# Minibinder variants against ribosomal protein L36 from Cyanophyceae

Target sequence: MNRICQLAQLILDFYREEPKQLRQLAPLRNCKVFRRWGALYIRCHTQDTAAVLVDAALAIAEPVARLRLAKKIIILNNNTSVAMFPVDLSKIKV

Starting binder sequence: SLKDLALNVDRNLRIFYMYQDLLVKAMDAGDKDAVEEAKKLFTRSYNALMSSARIFEREVKRQGSGMKLPEDIREDLQFAVEDMKILKAMQ

In silico complex, binder last:
């Protein structure tokens, strides 16, 4: 299954005109993105991918906040949570 | 086919997450009637999901295949079991 999941594509499409962020978030194409109990989960299959996405937390959080997708983001390496960061919907950028 | 059965598990997983999101939104709105309806839909979607996974595994065994569901689907099935425990604990 090489198809990008719909939530990952939605996040990447937010940056369709911003090649720096697209390059930074390119590993997201190989991740499963889903929502669970109001949180957005990004499941990666390697620690290297997870580390890249942790470093890109602000770039991921922006579209999640702007589209009101979730209240927090959780990055998984397979079934292990490696990072959690909140998404502040009350402080959405103008 | 086994591929079609795996696609059906994936479809039911997407429906399961859709109804979980509906339940979360009903709880956030404080709409008690919507919460109870969403709980029923979520529970039905869980049962359909788990049934589709069992049908896949039974057919794999019947054919003597070594095929497995994709790793991400298997991980999501583990989360779905835990999510159902979370729902029951809310009651």
């Amino acid at each position: 299954m090489n198809r990008i999941c719909q939530l990952a594509q939605l996040i990447l499409d937010f940056y369709r005109e911003e090649p720096k962020q697209l390059r930074q978030l390119a590993p997201l194409r190989n991740c499963k993105v889903f929502r669970r109990w109001g949180a957005l989960y990004i499941r990666c299959h390697t620690q290297d991918t997870a580390a890249v996405l942790v470093d890109a937390a602000l770039a991921i959080a922006e579209p999640v906040a702007r589209l009101r997708l979730a209240k927090k983001i959780i990055i998984l390496n397979n079934n292990t949570s490696v990072a959690m960061f909140p998404v502040d919907l009350s402080k959405i950028k103008v | 086919s086994l591929k079609d059965l795996a696609l059906n598990v994936d479809r039911n997983l997407r429906i399961f997450y859709m109804y979980q999101d509906l339940l979360v939104k009903a709880m956030d709105a404080g709409d008690k009637d919507a919460v109870e309806e969403a709980k029923k839909l979520f529970t039905r979607s869980y049962n359909a999901l788990m049934s589709s996974a069992r049908i896949f595994e039974r057919e794999v065994k019947r054919q003597g295949s070594g095929m497995k569901l994709p790793e991400d689907i298997r991980e999501d099935l583990q989360f779905a079991v835990e999510d159902m425990k979370i729902l029951k604990a809310m009651q």

All structures and changes in binding described here were computed, and none was measured.

## Variant 1: F42A, F79Q, I86V

Together, F42A, F79Q and I86V ranked lower than the starting binder, which remained the baseline. Binder F42 (helix 2) and I86 (helix 3) had rested against target W37, while F79 (helix 3) lay against target F34 and R36. The variant could not be placed reliably on the target, possibly because each mutation removed nonpolar surface.

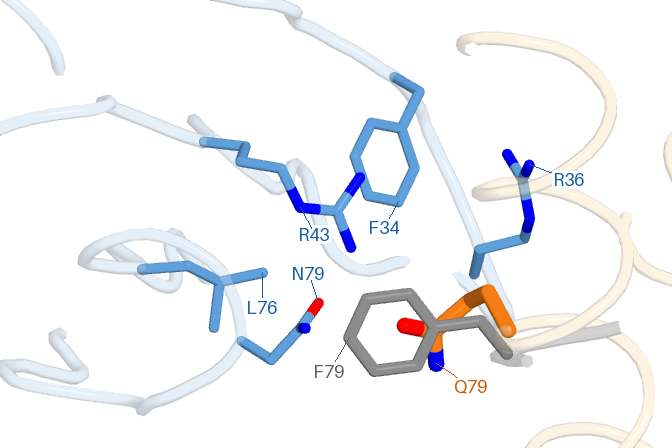
F79Q near target F34, R36, R43, L76 and N79, with the old side chain gray, the new one orange and target residues blue. The close-ups each come from a single predicted structure, whose polar contacts are dashed; the text counts only contacts that most of the models share.

## Variant 2: R14D, E75A, F79D

The combination of R14D, E75A and F79D scored far above the start and became the baseline. Position 14, on helix 1, had no lasting target contact before or after. E75A, on helix 3, gave up a salt bridge to target R43, and F79D traded aromatic packing for a salt bridge to target R36.

The binder shifted, so that its Y17 hydrogen-bonded to target R36, its D76 paired with that arginine in place of D83, and its K25 hydrogen-bonded to the backbone of target R68. This variant alone could not show which mutation mattered.

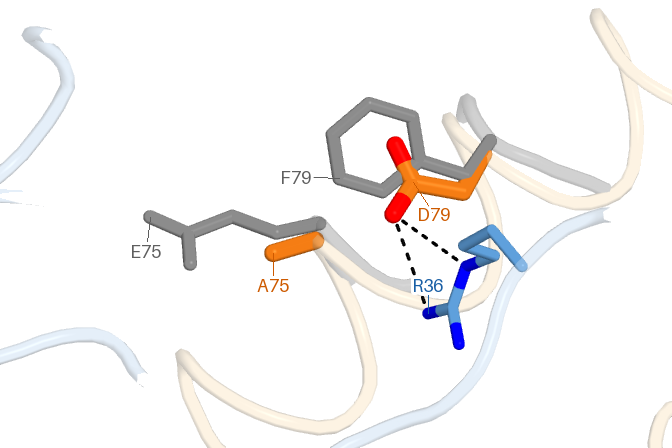
F79D and E75A with target R36, the old binder superimposed on the new pose.

## Variant 3: L23M, V24M, I86V

Predicted affinity was much lower with L23M, V24M and I86V. All three positions still touched target W37, and M24, on helix 1, also reached target G38. However, binder M90 lost contact with W37, and D79 no longer lay against target R36. The fit around the tryptophan may depend on shape as well as hydrophobicity.

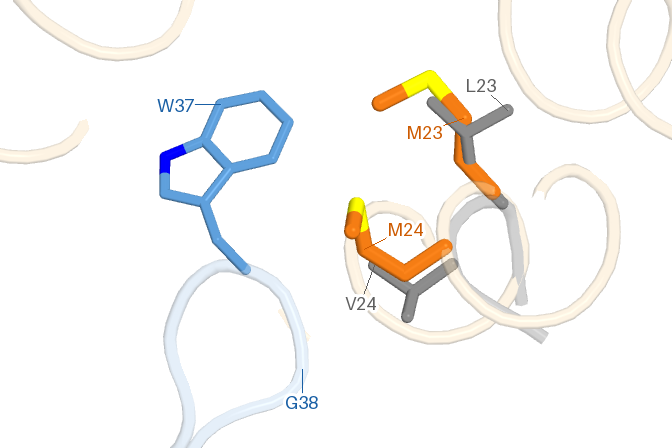
V24M and L23M beside target W37 and G38.

## Variant 4: Q20A

Q20A alone was expected to hurt binding badly. The glutamine, on helix 1, had lain against target W37 and hydrogen-bonded to its backbone. An alanine side chain cannot make that bond, and no convincing complex emerged, suggesting that Q20 helped anchor the binder.

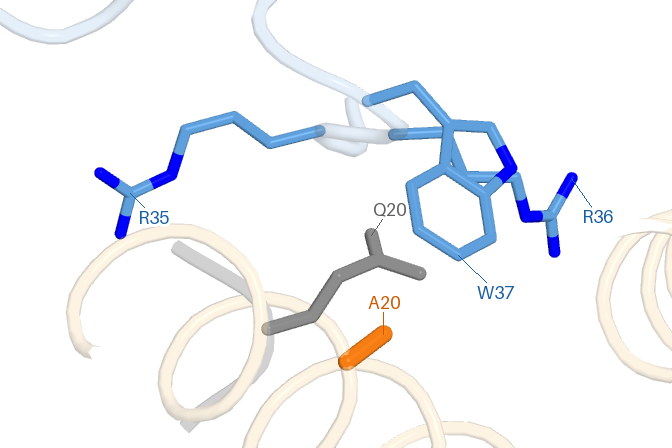
Q20A with target R35, R36 and W37.

## Variant 5: D21M, L23F, D28L

With D21M, L23F and D28L, the binder ranked far lower and its placement was uncertain. On helix 1, D21 and D28 had formed salt bridges with target R35 and K71, respectively, and L23 had touched target W37. Losing both charge pairs was a plausible cause, though the bulkier F23 may have contributed.

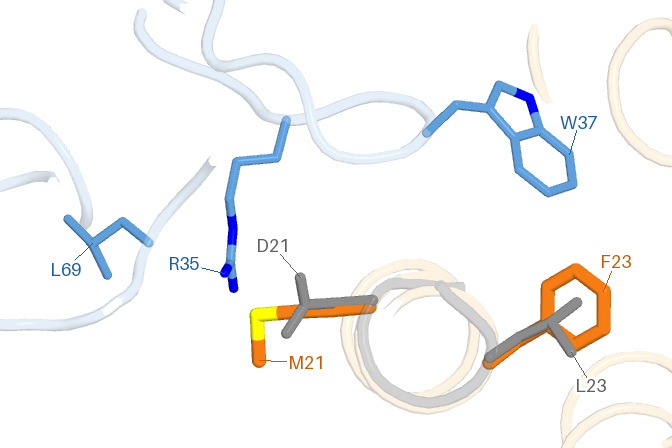
D21M and L23F overlaid on the baseline pose, with target R35, W37 and L69.

## Variant 6: Q20Y, D21G, V24A

Q20Y, D21G and V24A were predicted to diminish binding sharply. The original residues had supplied the hydrogen bond to the target W37 backbone, the salt bridge to target R35 and packing against W37. No dependable pose was obtained. Besides removing those side chains, the variant introduced a glycine that may have loosened helix 1.

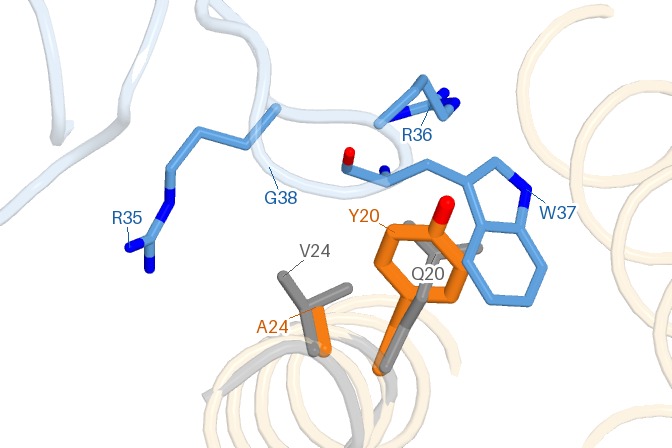
Q20Y and V24A overlaid on the baseline pose, with target R35, R36, W37 and G38.

## Variant 7: D79Q

D79Q scored below the baseline. The aspartate had sat against target R36 in a salt bridge, whereas the neutral glutamine found no stable partner. It apparently gave up the charge attraction and offered nothing in return.

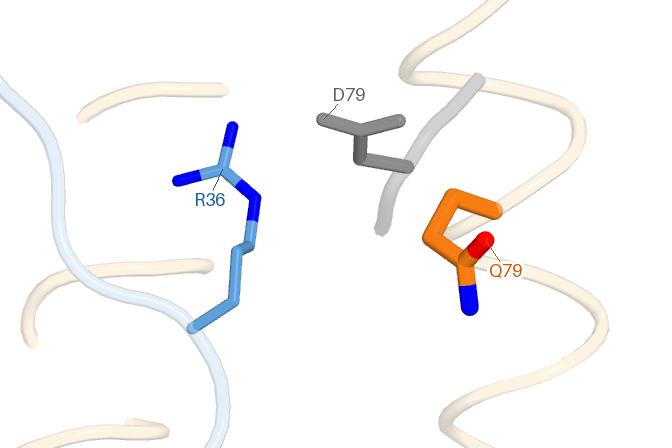
D79Q beside target R36.

## Variant 8: L23K

Predicted affinity fell steeply with L23K, and the binding mode was unresolved. Leucine had presented a nonpolar surface to target W37. A charged lysine was probably a poor substitute, since its amine is costly to shield from water.

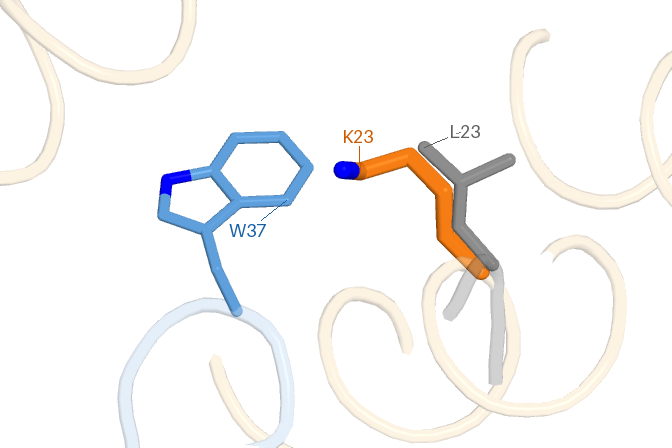
L23K overlaid on the baseline pose, with target W37.

## Variant 9: Q20W, L23I, D76S

The variant carrying Q20W, L23I and D76S ranked much lower. Binder Q20 and L23 had engaged target W37, while D76, on helix 3, had formed salt bridges with target K32 and R36. Serine lacks that charge and tryptophan is far larger than glutamine, but without a trustworthy structure the causes remained speculative.

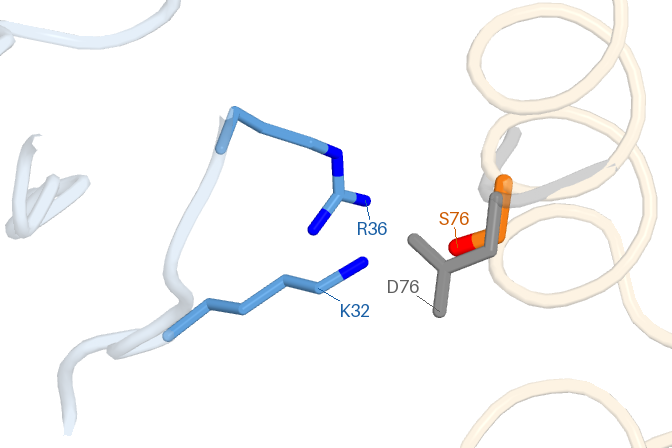
D76S overlaid on the baseline pose, with target K32 and R36.

## Variant 10: D76F, D79F, I86E

Combining D76F, D79F and I86E was expected to hurt severely, and gave no reliable complex. It removed the aspartates paired with target K32 and R36 and put a charge where isoleucine had met target W37. The cost could not be assigned to any one mutation.

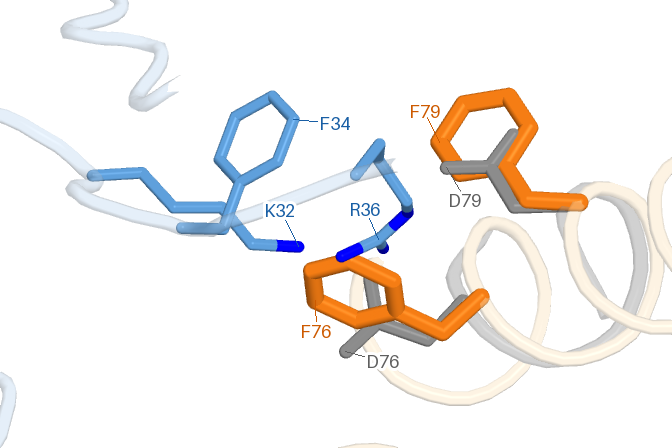
D76F and D79F overlaid on the baseline pose, with target K32, F34 and R36.

## Variant 11: Y17D, V24A, D79F

Y17D, V24A and D79F scored far below the baseline. Binder Y17 and D79 had held target R36 through a hydrogen bond and a salt bridge, and V24 had flanked target W37. Disturbing both neighboring sites at once may explain why the binder found no clear position.

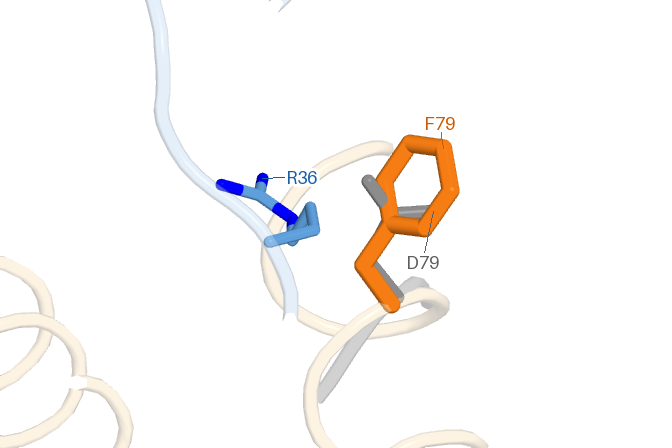
D79F overlaid on the baseline pose, with target R36.

## Variant 12: Q20M

On its own, Q20M ranked lower. Methionine lay against target R36 and W37 but lacked the hydrogen bond to the W37 backbone. The binder moved, losing its D21 packing with target R35 and its K25 bond to target R68. The penalty was milder than with alanine, perhaps because methionine filled roughly the same space as glutamine.

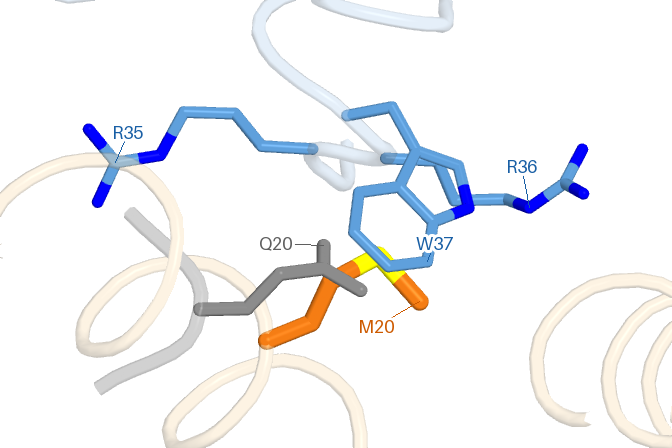
Q20M with target R35, R36 and W37.

## Variant 13: D76Y

D76Y was predicted to diminish binding. In place of salt bridges to target K32 and R36, the tyrosine contacted target K32, F34 and R43 and hydrogen-bonded to R43. As the pose shifted, binder Y17, Q20 and D79 picked up contacts at target F34 or R36, while the hydrogen bonds from Y17 and K25 disappeared. The added packing apparently did not repay the lost polar interactions.

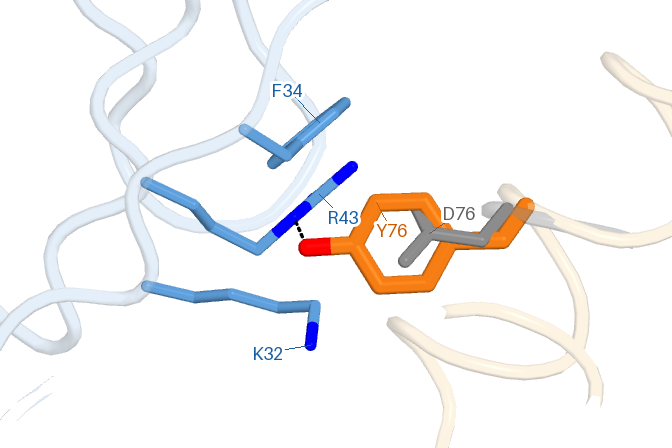
D76Y with target K32, F34 and R43, the old binder superimposed on the new pose.

## Variant 14: D28R

The charge reversal D28R gave a far lower predicted affinity. A salt bridge with target K71 became a close approach of positive charges, making repulsion the likely cause. Binder D21 also stopped packing against target R35, and K25 lost its bond to target R68.

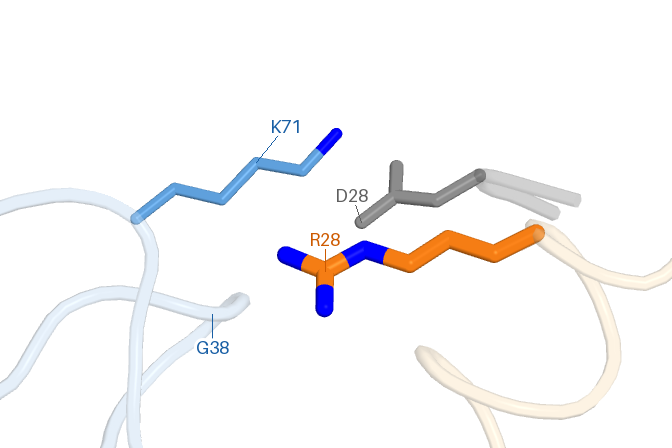
D28R with target G38 and K71.

## Variant 15: Q20E

Q20E scored far below the baseline. Glutamate kept both the packing and the backbone hydrogen bond at target W37, so its own contacts did not explain the drop. Nearby, target R36 lost binder Y17 and D76 as partners and paired with D83. The extra negative charge may have upset that network.

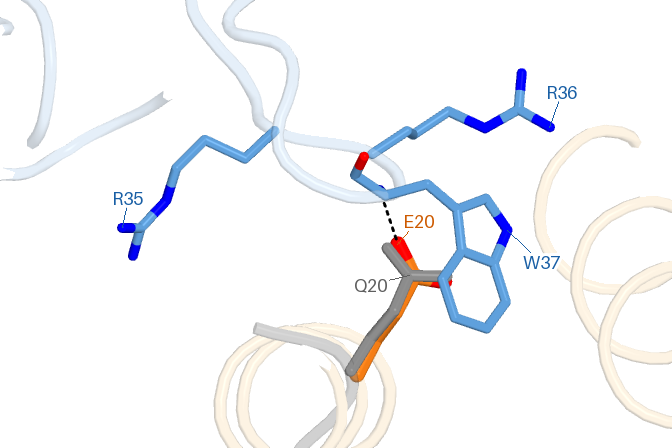
Q20E with target R35, R36 and W37.

## Variant 16: Q20M, V24Y, I86K

Q20M, V24Y and I86K were together expected to hurt greatly. All three original residues had bordered target W37, and the variant had no well-defined bound pose. Because Q20M alone cost less, the bulk of Y24, the charge of K86 or both probably added to the loss.

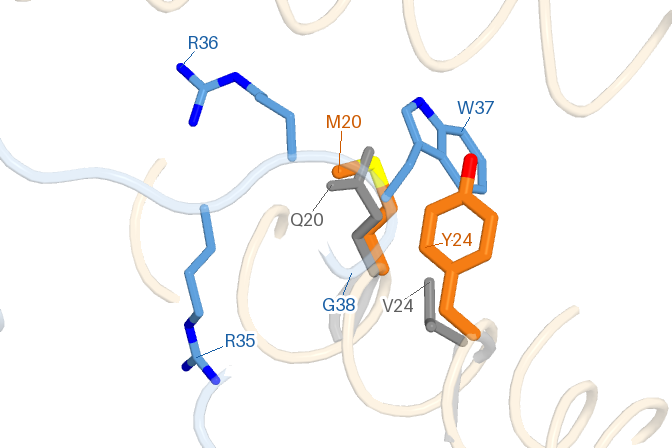
V24Y and Q20M overlaid on the baseline pose, with target R35, R36, W37 and G38.

## Variant 17: D79F

By itself, D79F was predicted to boost binding, and it was carried forward. The salt bridge to target R36 gave way to a ring nestled among target F34, R36, Y41 and L76. In the shifted pose, binder Y17 reached target F34, Q20 touched target R36, and D72 hydrogen-bonded to target H45. The binder's Y17 and K25 hydrogen bonds were lost, as was the D76 bridge to target R36.

Covering this largely nonpolar patch seemed worth more than the charge pair. The mutation also restored the starting residue, so the gain in variant 2 probably came from R14D, E75A or both.

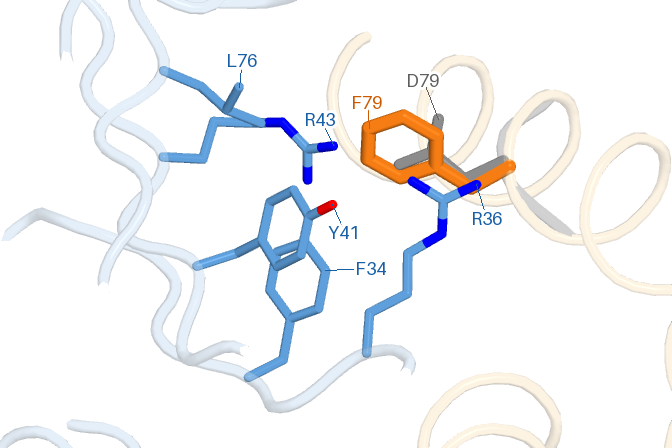
D79F with target F34, R36, Y41, R43 and L76, the old binder superimposed on the new pose.

## Variant 18: L23V

L23V ranked higher than the new baseline and was kept. Like leucine, the smaller valine touched target W37. Elsewhere, binder D72 gained a salt bridge to target R43, A75 met R43 and made a backbone hydrogen bond to target N79, and D28 lost its bridge to target K71. Valine may have let helix 3 settle more closely, though its own contact offered no clear explanation.

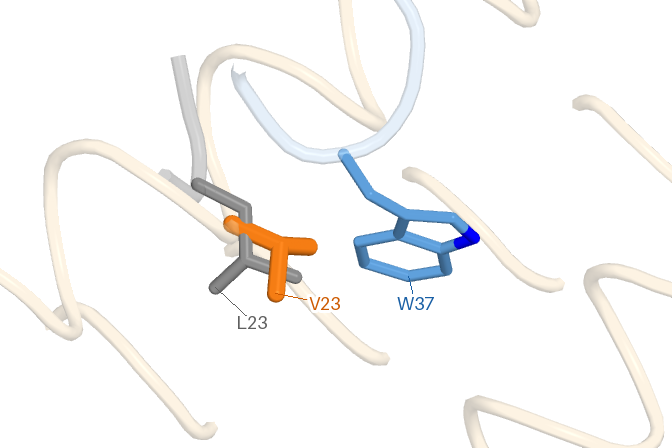
L23V beside target W37.

## The final design: R14D, L23V, E75A

Variant 18 was the best overall and ranked far higher than the start, from which it differed by R14D, L23V and E75A. Its interface was modelled with confidence.

Final binder sequence: SLKDLALNVDRNLDIFYMYQDLVVKAMDAGDKDAVEEAKKLFTRSYNALMSSARIFEREVKRQGSGMKLPEDIRADLQFAVEDMKILKAMQ

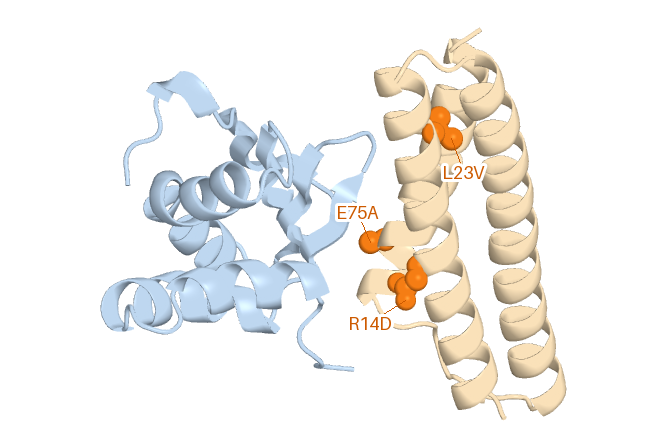
The final complex, with the target pale blue, the binder pale orange and side chains that differ from the start as orange spheres.

## What this target wanted from a binder

The predictions favored a close-fitting nonpolar cradle for target W37, formed by binder V23, V24, F42, I86 and M90, with hydrogen bonds from Q20 and D83. Glutamine at 20 outranked alanine, methionine and glutamate. At 23, compact valine was preferred to leucine.

They also favored phenylalanine at binder position 79, covering target F34, R36, Y41 and L76, with binder Y17 alongside. Around this core, acidic residues matched the target's basic ones: binder D21 with R35, D72 with R43, D76 with K32 and R43, and D83 with R36. Binder D14 and A75 were favored as a pair, but were never tested separately.

The predictions argued against positive charge at binder positions 23 and 28, glutamine at 79, and replacing Q20 or D76. Every variant that changed several residues around target W37 at once also ranked lower.